Engineer: The target is a DUF5615 domain-containing protein from Acidimicrobiia: MKLLLDEMHSPTVARVLQESGHDVHAVSSDPLLRGMADADLLLFAAETHRAIVTENVRDFAKLISRRATLDAPHPNVIFTGRNRFNRRTAAYPANLIAALDHFLRQPPVEGHSWVWWLQAPS

The starting design is a 69-residue minibinder: MTPEEQAAQRFVNAFRPSLRTVDQVVEFLREALPDITDPERWAEIRGRMEKLTPDEKIERAFALIKAAQ

The two are predicted to dock like this:
């Protein structure tokens, strides 16, 4: 499974997951993607077969809902809750890295057009 | 059912695999309803959720989100 990290997440997340052998692309590390509108990022993720990792629930939920109304597929989305994966705490980004590593090694969901609320490791 | 209601139901259905327990659903709701800050209100929401099946938890969660719009 390939991931696309939203710009809000630390580039350290992508770097560590890549070192573990995962295919992870960071928006923050790609000049062609930085500043891209959420709708365009969603299309890029679909074209490149990447699941989007984002904390922006409201904006991506609206975009996904609109595609569902049109009976159109959307990219796979992993939502990272801001309270659980709080970028202002010492646990971040290690907690997100651990959760994504576990998710990628044992995916709880397969196929296309799914949404996942990412669980923290205990 | 209106087209808006059908789309909302499809969106709810997409979350069912990952939102199964009361802790998972409440964590999601805190992000979806950031204006609710009263700890007593959250205790009430959690208490009602604990008594529900996983599918009922999701339906209740999205009813709360819809009511807040």
């Amino acid at each position: 499974m390939k991931l696309l990290l939203d710009e809000m997440h630390s580039p350290t997340v992508a770097r560590v997951l890549q070192e573990s052998g995962h295919d992870v692309h960071a928006v923050s590390s790609d000049p062609l993607l930085r500043g891209m509108a959420d709708a365009d990022l969603l299309l890029f993720a679909a074209e490149t077969h990447r699941a989007i990792v984002t904390e922006n629930v409201r904006d991506f939920a609206k975009l996904i809902s609109r595609r569902a109304t049109l009976d159109a597929p959307h990219p796979n989305v992993i939502f990272t809750g801001r309270n659980r994966f709080n970028r202002r705490t010492a646990a971040y980004p290690a907690n997100l890295i651990a959760a994504l590593d576990h998710f990628l090694r044992q995916p709880p969901v397969e196929g296309h057009s799914w949404v996942w609320w990412l669980q923290a490791p205990s | 059912m209106t087209p808006e209601e059908q789309a909302a139901q499809r969106f709810v259905n997409a979350f069912r695999p990952s939102l199964r327990t009361v802790d998972q659903v409440v964590e999601f709701l805190r992000e979806a309803l950031p204006d609710i800050t009263d700890p007593e209100r959250w205790a009430e929401i959690r208490g009602r959720m604990e008594k529900l099946t996983p599918d009922e938890k999701i339906e209740r969660a999205f009813a709360l989100i819809k009511a807040a719009q």

How does it sit?

Analyst: Binder helix 1 lies against target Ala61, Ile64, Ala68, Thr69, Phe79 and Val115. The following loop covers target Trp116 and Trp117, while helix 2 meets Trp117, Gln119 and the Gly81–Arg84 loop. All structures and binding outcomes here are computed, not measured.

Engineer: Does N13D+M49L improve recognition of the target?

Analyst: No, predicted recognition is about the same. Binder positions 13 (helix 1) and 49 (helix 3) make no lasting target contact before or after. The starting design remains the template, our best so far.

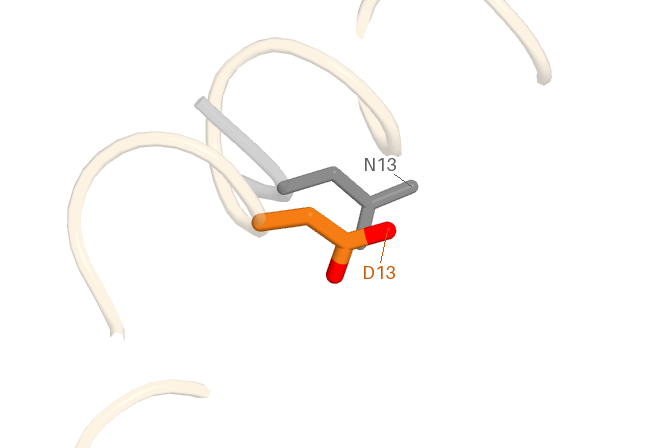
N13D, with no target residue near enough to draw; close-ups show old side chains gray, new ones orange and target residues blue. Each close-up shows one of several predicted models, with close polar atoms joined by dashes; the description keeps to bonds found in a majority of the models.

Engineer: Is N13D+G47A an improvement over the template?

Analyst: No, it's predicted to be on par. Binder Ala47 in helix 3, like the glycine it replaces, stays off the interface, as does Asp13.

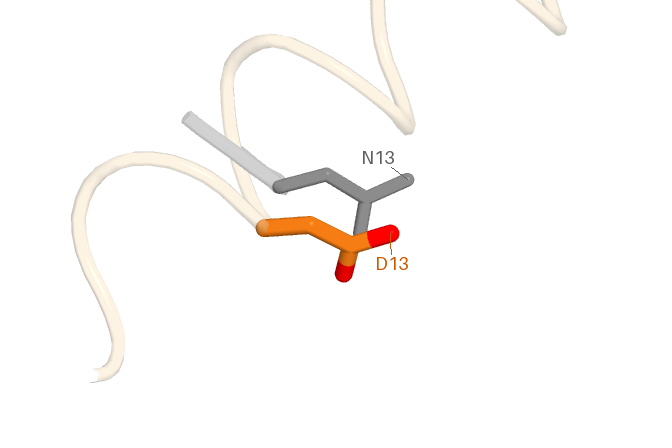
N13D, with no target residue within drawing range.

Engineer: If F15A+F28I were built, would it beat the template?

Analyst: Probably not; it's predicted to fall far short, with no reliable placement. Binder Phe15 (helix 1) rests against target Phe79 and Val115, and Phe28 (helix 2) against Trp117. Removing both rings plausibly hollows out the hydrophobic interface.

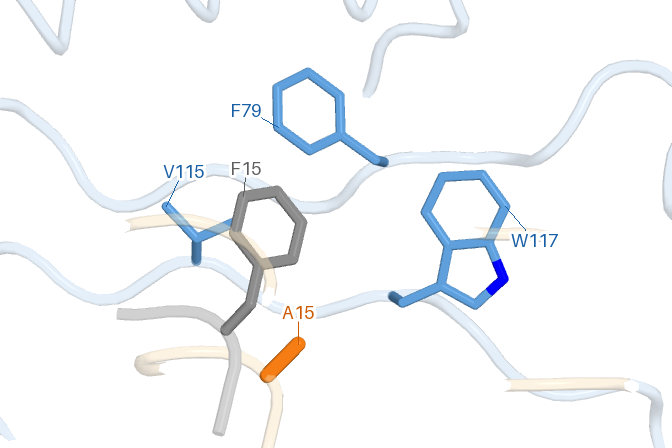
F15A beside target Phe79, Val115 and Trp117.

Engineer: Does E27R+F28L do anything to binding?

Analyst: Yes, predicted binding weakens greatly, and the docking becomes uncertain. Binder Glu27 in helix 2 forms a salt bridge with target Arg84 and a hydrogen bond with Trp117. Arginine there would likely repel Arg84, though losing the Phe28 ring may also matter.

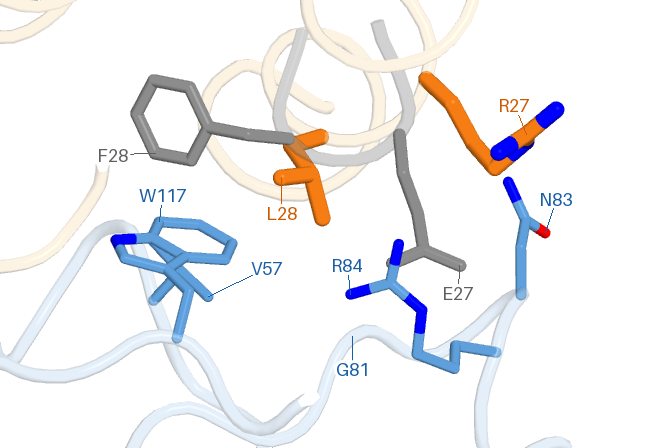
E27R+F28L near target Val57, Arg84 and Trp117.

Engineer: Is Q24L+F28Q worth synthesizing for tighter binding?

Analyst: No, it's predicted to bind far worse, without a settled position. Leucine cannot make the hydrogen bond from binder Gln24 (helix 2) to target Gln119, and polar glutamine seems a poor substitute for Phe28 against Trp117.

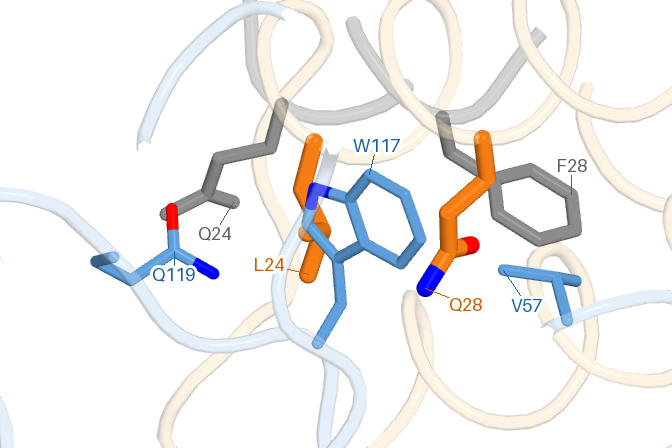
Q24L+F28Q laid onto the template's pose, with target Val57, Trp117 and Gln119.

Engineer: Does R10K+R30K improve recognition?

Analyst: No, it's essentially unaffected in the predictions, so the template stays. Binder Arg10 in helix 1 hydrogen-bonds to the backbone of target Ala68, which lysine only grazes. In helix 2, Lys30 brushes target Asn83, where Arg30 has no steady partner. Both replacements keep their positive charge.

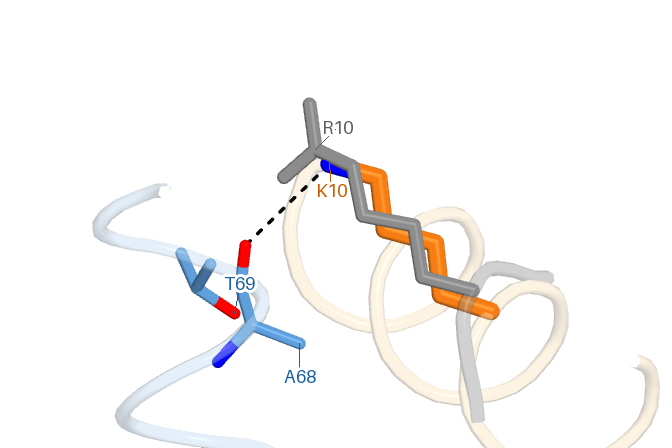
R10K beside target Ala68 and Thr69.

Engineer: Is A14H+E31T an improvement?

Analyst: No, it's a predicted step backward, with no dependable docking. Binder Glu31 in helix 2 hydrogen-bonds to the backbone of target Arg82 and Asn83, a reach threonine probably lacks. In helix 1, Ala14 just meets target Val115, so histidine could crowd it.

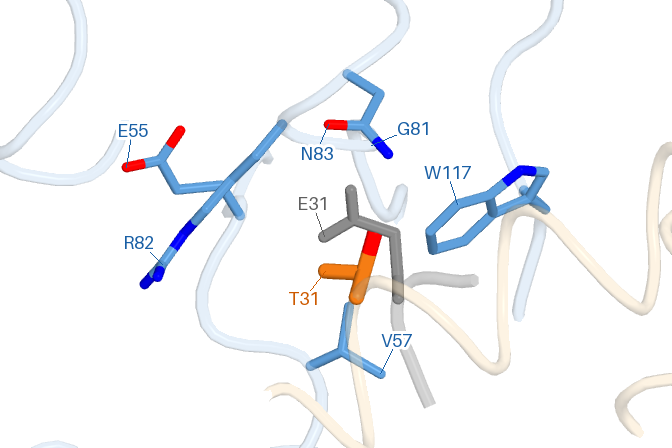
E31T with target Gly81, Arg82, Asn83 and Trp117.

Engineer: Would F15Y+E27D beat the template?

Analyst: Most likely, and by a large predicted margin, so it becomes the template. Binder Tyr15 keeps the contacts with target Phe79 and Val115. The shorter Asp27 keeps the Arg84 salt bridge but loses the Trp117 hydrogen bond. Elsewhere, binder Ala14 gains a backbone hydrogen bond with Val115, Arg10 reaches target Asp71 and Pro17 reaches Val109, while hydrogen bonds to Gln119 disappear. The binder may seat better, but neither replacement can be credited alone.

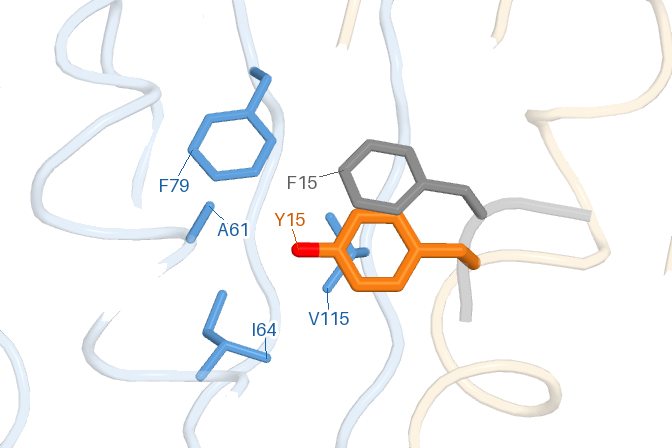
F15Y among target Ala61, Ile64, Phe79 and Val115.

Engineer: Does A7E+S18A affect binding?

Analyst: Yes, modelled binding is much weaker. In helix 1, Glu7 loses alanine's contact with target Thr69. In the binder's loop, Ala18 lacks the hydroxyl of Ser18, which hydrogen-bonds to the backbone of target Val115 and Trp117. The binder shifts and Arg10 leaves Ala68 and Asp71, losses that new helix 2 contacts apparently cannot offset.

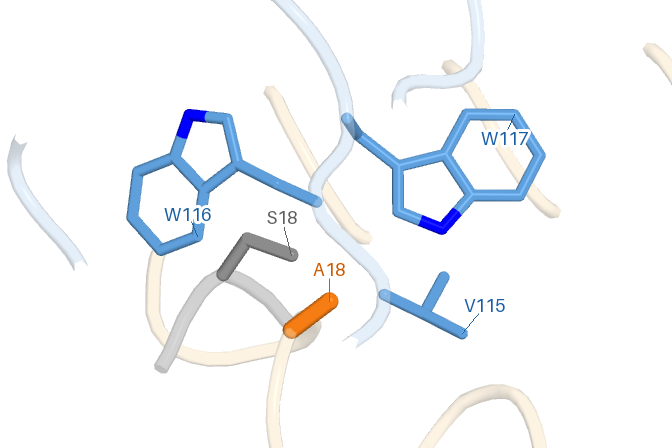
S18A against target Val115, Trp116 and Trp117.

Engineer: Is A7G+Y15F worth making?

Analyst: No, it's expected to bind far worse. Binder Gly7 only skims target Ala68 and Thr69, while Phe15 still meets Phe79 and Val115. The recently gained contacts of binder Arg10, Ala14 and Pro17 vanish. Glycine may loosen helix 1, though this pair doesn't isolate it.

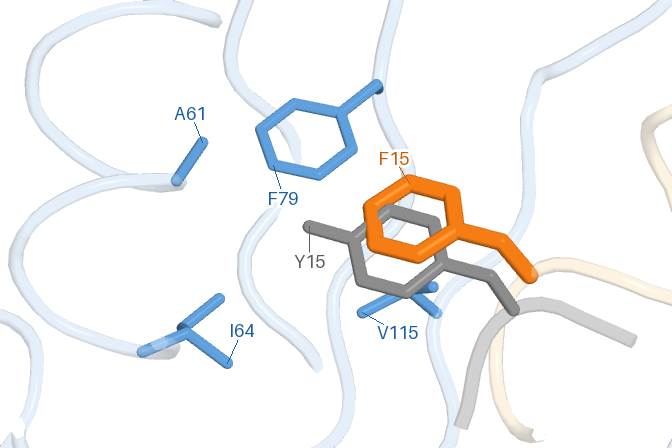
Y15F among target Ala61, Ile64, Phe79 and Val115.

Engineer: Does Y15L+Q24L improve recognition?

Analyst: No, predicted recognition worsens. Binder Leu15 keeps target Val115 but trades Phe79 for Trp116 and Trp117, and Leu24 leans on Trp117 and Gln119 more than glutamine does. The binder moves, breaking the salt bridge from Arg10 to target Asp71. A ring at 15 may hold the orientation better.

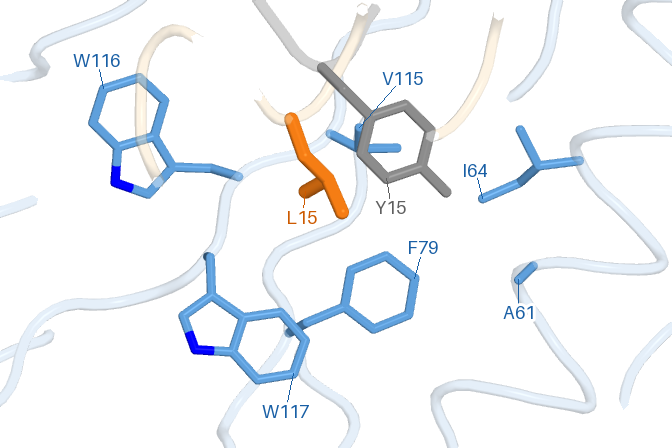
Y15L with target Phe79, Val115, Trp116 and Trp117.

Engineer: Is A7V+E31Y an improvement?

Analyst: No, it's a large predicted step backward, with no trustworthy placement. Bulky tyrosine probably cannot copy the hydrogen bonds from binder Glu31 to the target's Arg82–Asn83 backbone. Valine also suits a helix less well than Ala7.

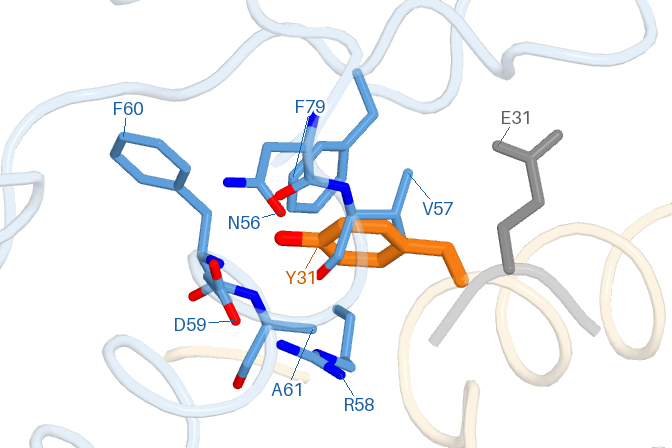
E31Y laid onto the template's pose, near target Val57, Arg58, Ala61 and Phe79.

Engineer: Would A7F+R10I beat the template?

Analyst: Probably not; it falls far short in the predictions. Binder Phe7 covers target Ala68 as well as Thr69, but Ile10 loses arginine's Ala68 hydrogen bond and Asp71 salt bridge. Binder Phe28 also leaves target Ala61. Added hydrophobic surface seems a poor trade for those interactions.

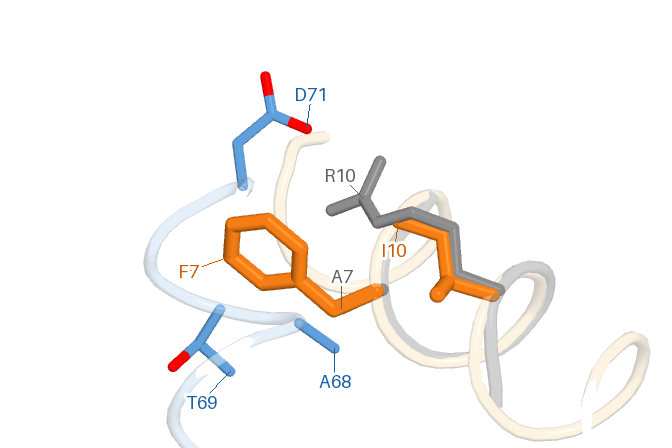
A7F+R10I beside target Ala68, Thr69 and Asp71.

Engineer: Does Y15A+Q24L change binding?

Analyst: Yes, predicted binding drops sharply, and no clear pose emerges. This differs from Y15L+Q24L only at binder position 15, suggesting that leucine partly fills the hydrophobic site by target Val115 and alanine is too small.

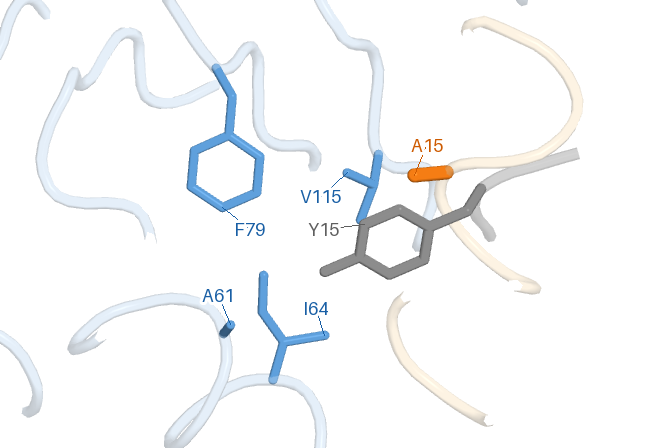
Y15A among target Ala61, Ile64, Phe79 and Val115.

Engineer: Is Y15F+Q24E worth synthesizing?

Analyst: Likely yes; it's predicted to bind better and becomes the template. Binder Phe15 touches target Ile64 besides Phe79 and Val115, and Phe11 regains Ile64. Glu24, like glutamine, only brushes Trp117 and Gln119, so its contacts explain little. Tyrosine's hydroxyl appears dispensable, which points toward Gly7 in the A7G+Y15F setback.

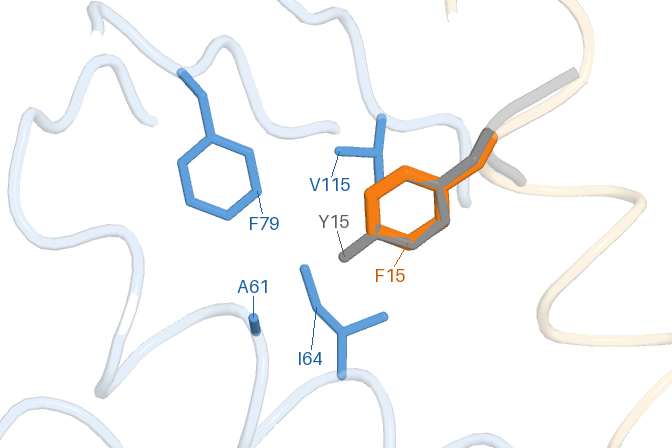
Y15F with target Ala61, Ile64, Phe79 and Val115.

Engineer: Does F15A+D27E improve recognition?

Analyst: No, computed recognition worsens. Binder Ala15 loses target Ile64 and Phe79 and scarcely reaches Val115. Glu27 keeps the Arg84 salt bridge and adds a Trp117 hydrogen bond, but binder Glu31 loses its bond to Asn83. The missing ring probably contributes, though the longer acid may too.

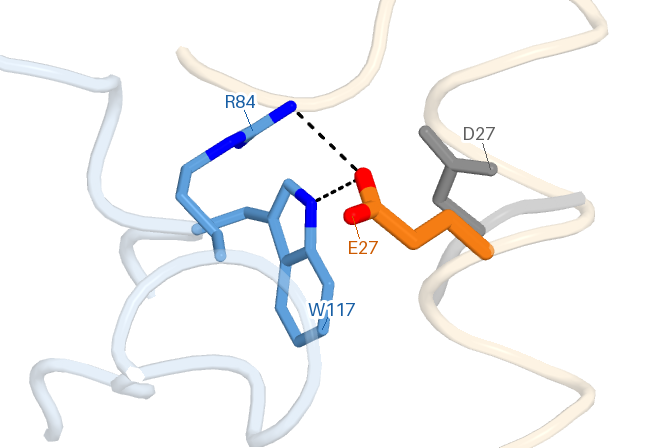
D27E beside target Arg84 and Trp117.

Engineer: Which design comes out best?

Analyst: The Y15F+Q24E variant, which amounts to Q24E+E27D on the starting design. It is predicted to bind far better than the start, with a confidently modelled interface: MTPEEQAAQRFVNAFRPSLRTVDEVVDFLREALPDITDPERWAEIRGRMEKLTPDEKIERAFALIKAAQ

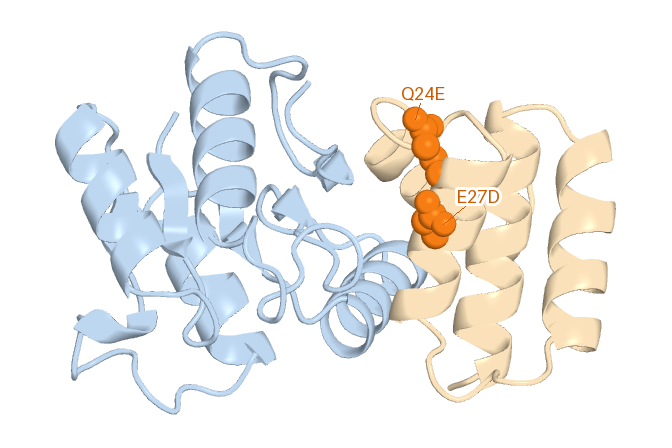
The final complex, target pale blue and binder pale orange, with side chains that differ from the start as orange spheres.

Engineer: What does this target want from a binder?

Analyst: The predictions favor an aromatic center. Binder Phe15 fits against target Ile64, Phe79 and Val115, with Phe11 alongside, and Phe28 meets Val57, Ala61, Phe79 and Trp117. Binder Pro17 and Leu19 add cover over the target's tryptophans.

Around that center, they favor matched polar groups: binder Asp27 facing target Arg84, Glu31 bonding to the Arg82–Asn83 backbone, Ser18 to the Val115 and Trp117 backbone, and Arg10 reaching Ala68 and Asp71. The best design also keeps alanine at 7 and 14 and has glutamate at 24.

Every variant pairs two replacements, so individual blame is tentative. Still, the predictions argue against removing the rings at binder positions 15 and 28, making 27 positive or 10 hydrophobic, and replacing Ala7, Ser18 or Glu31.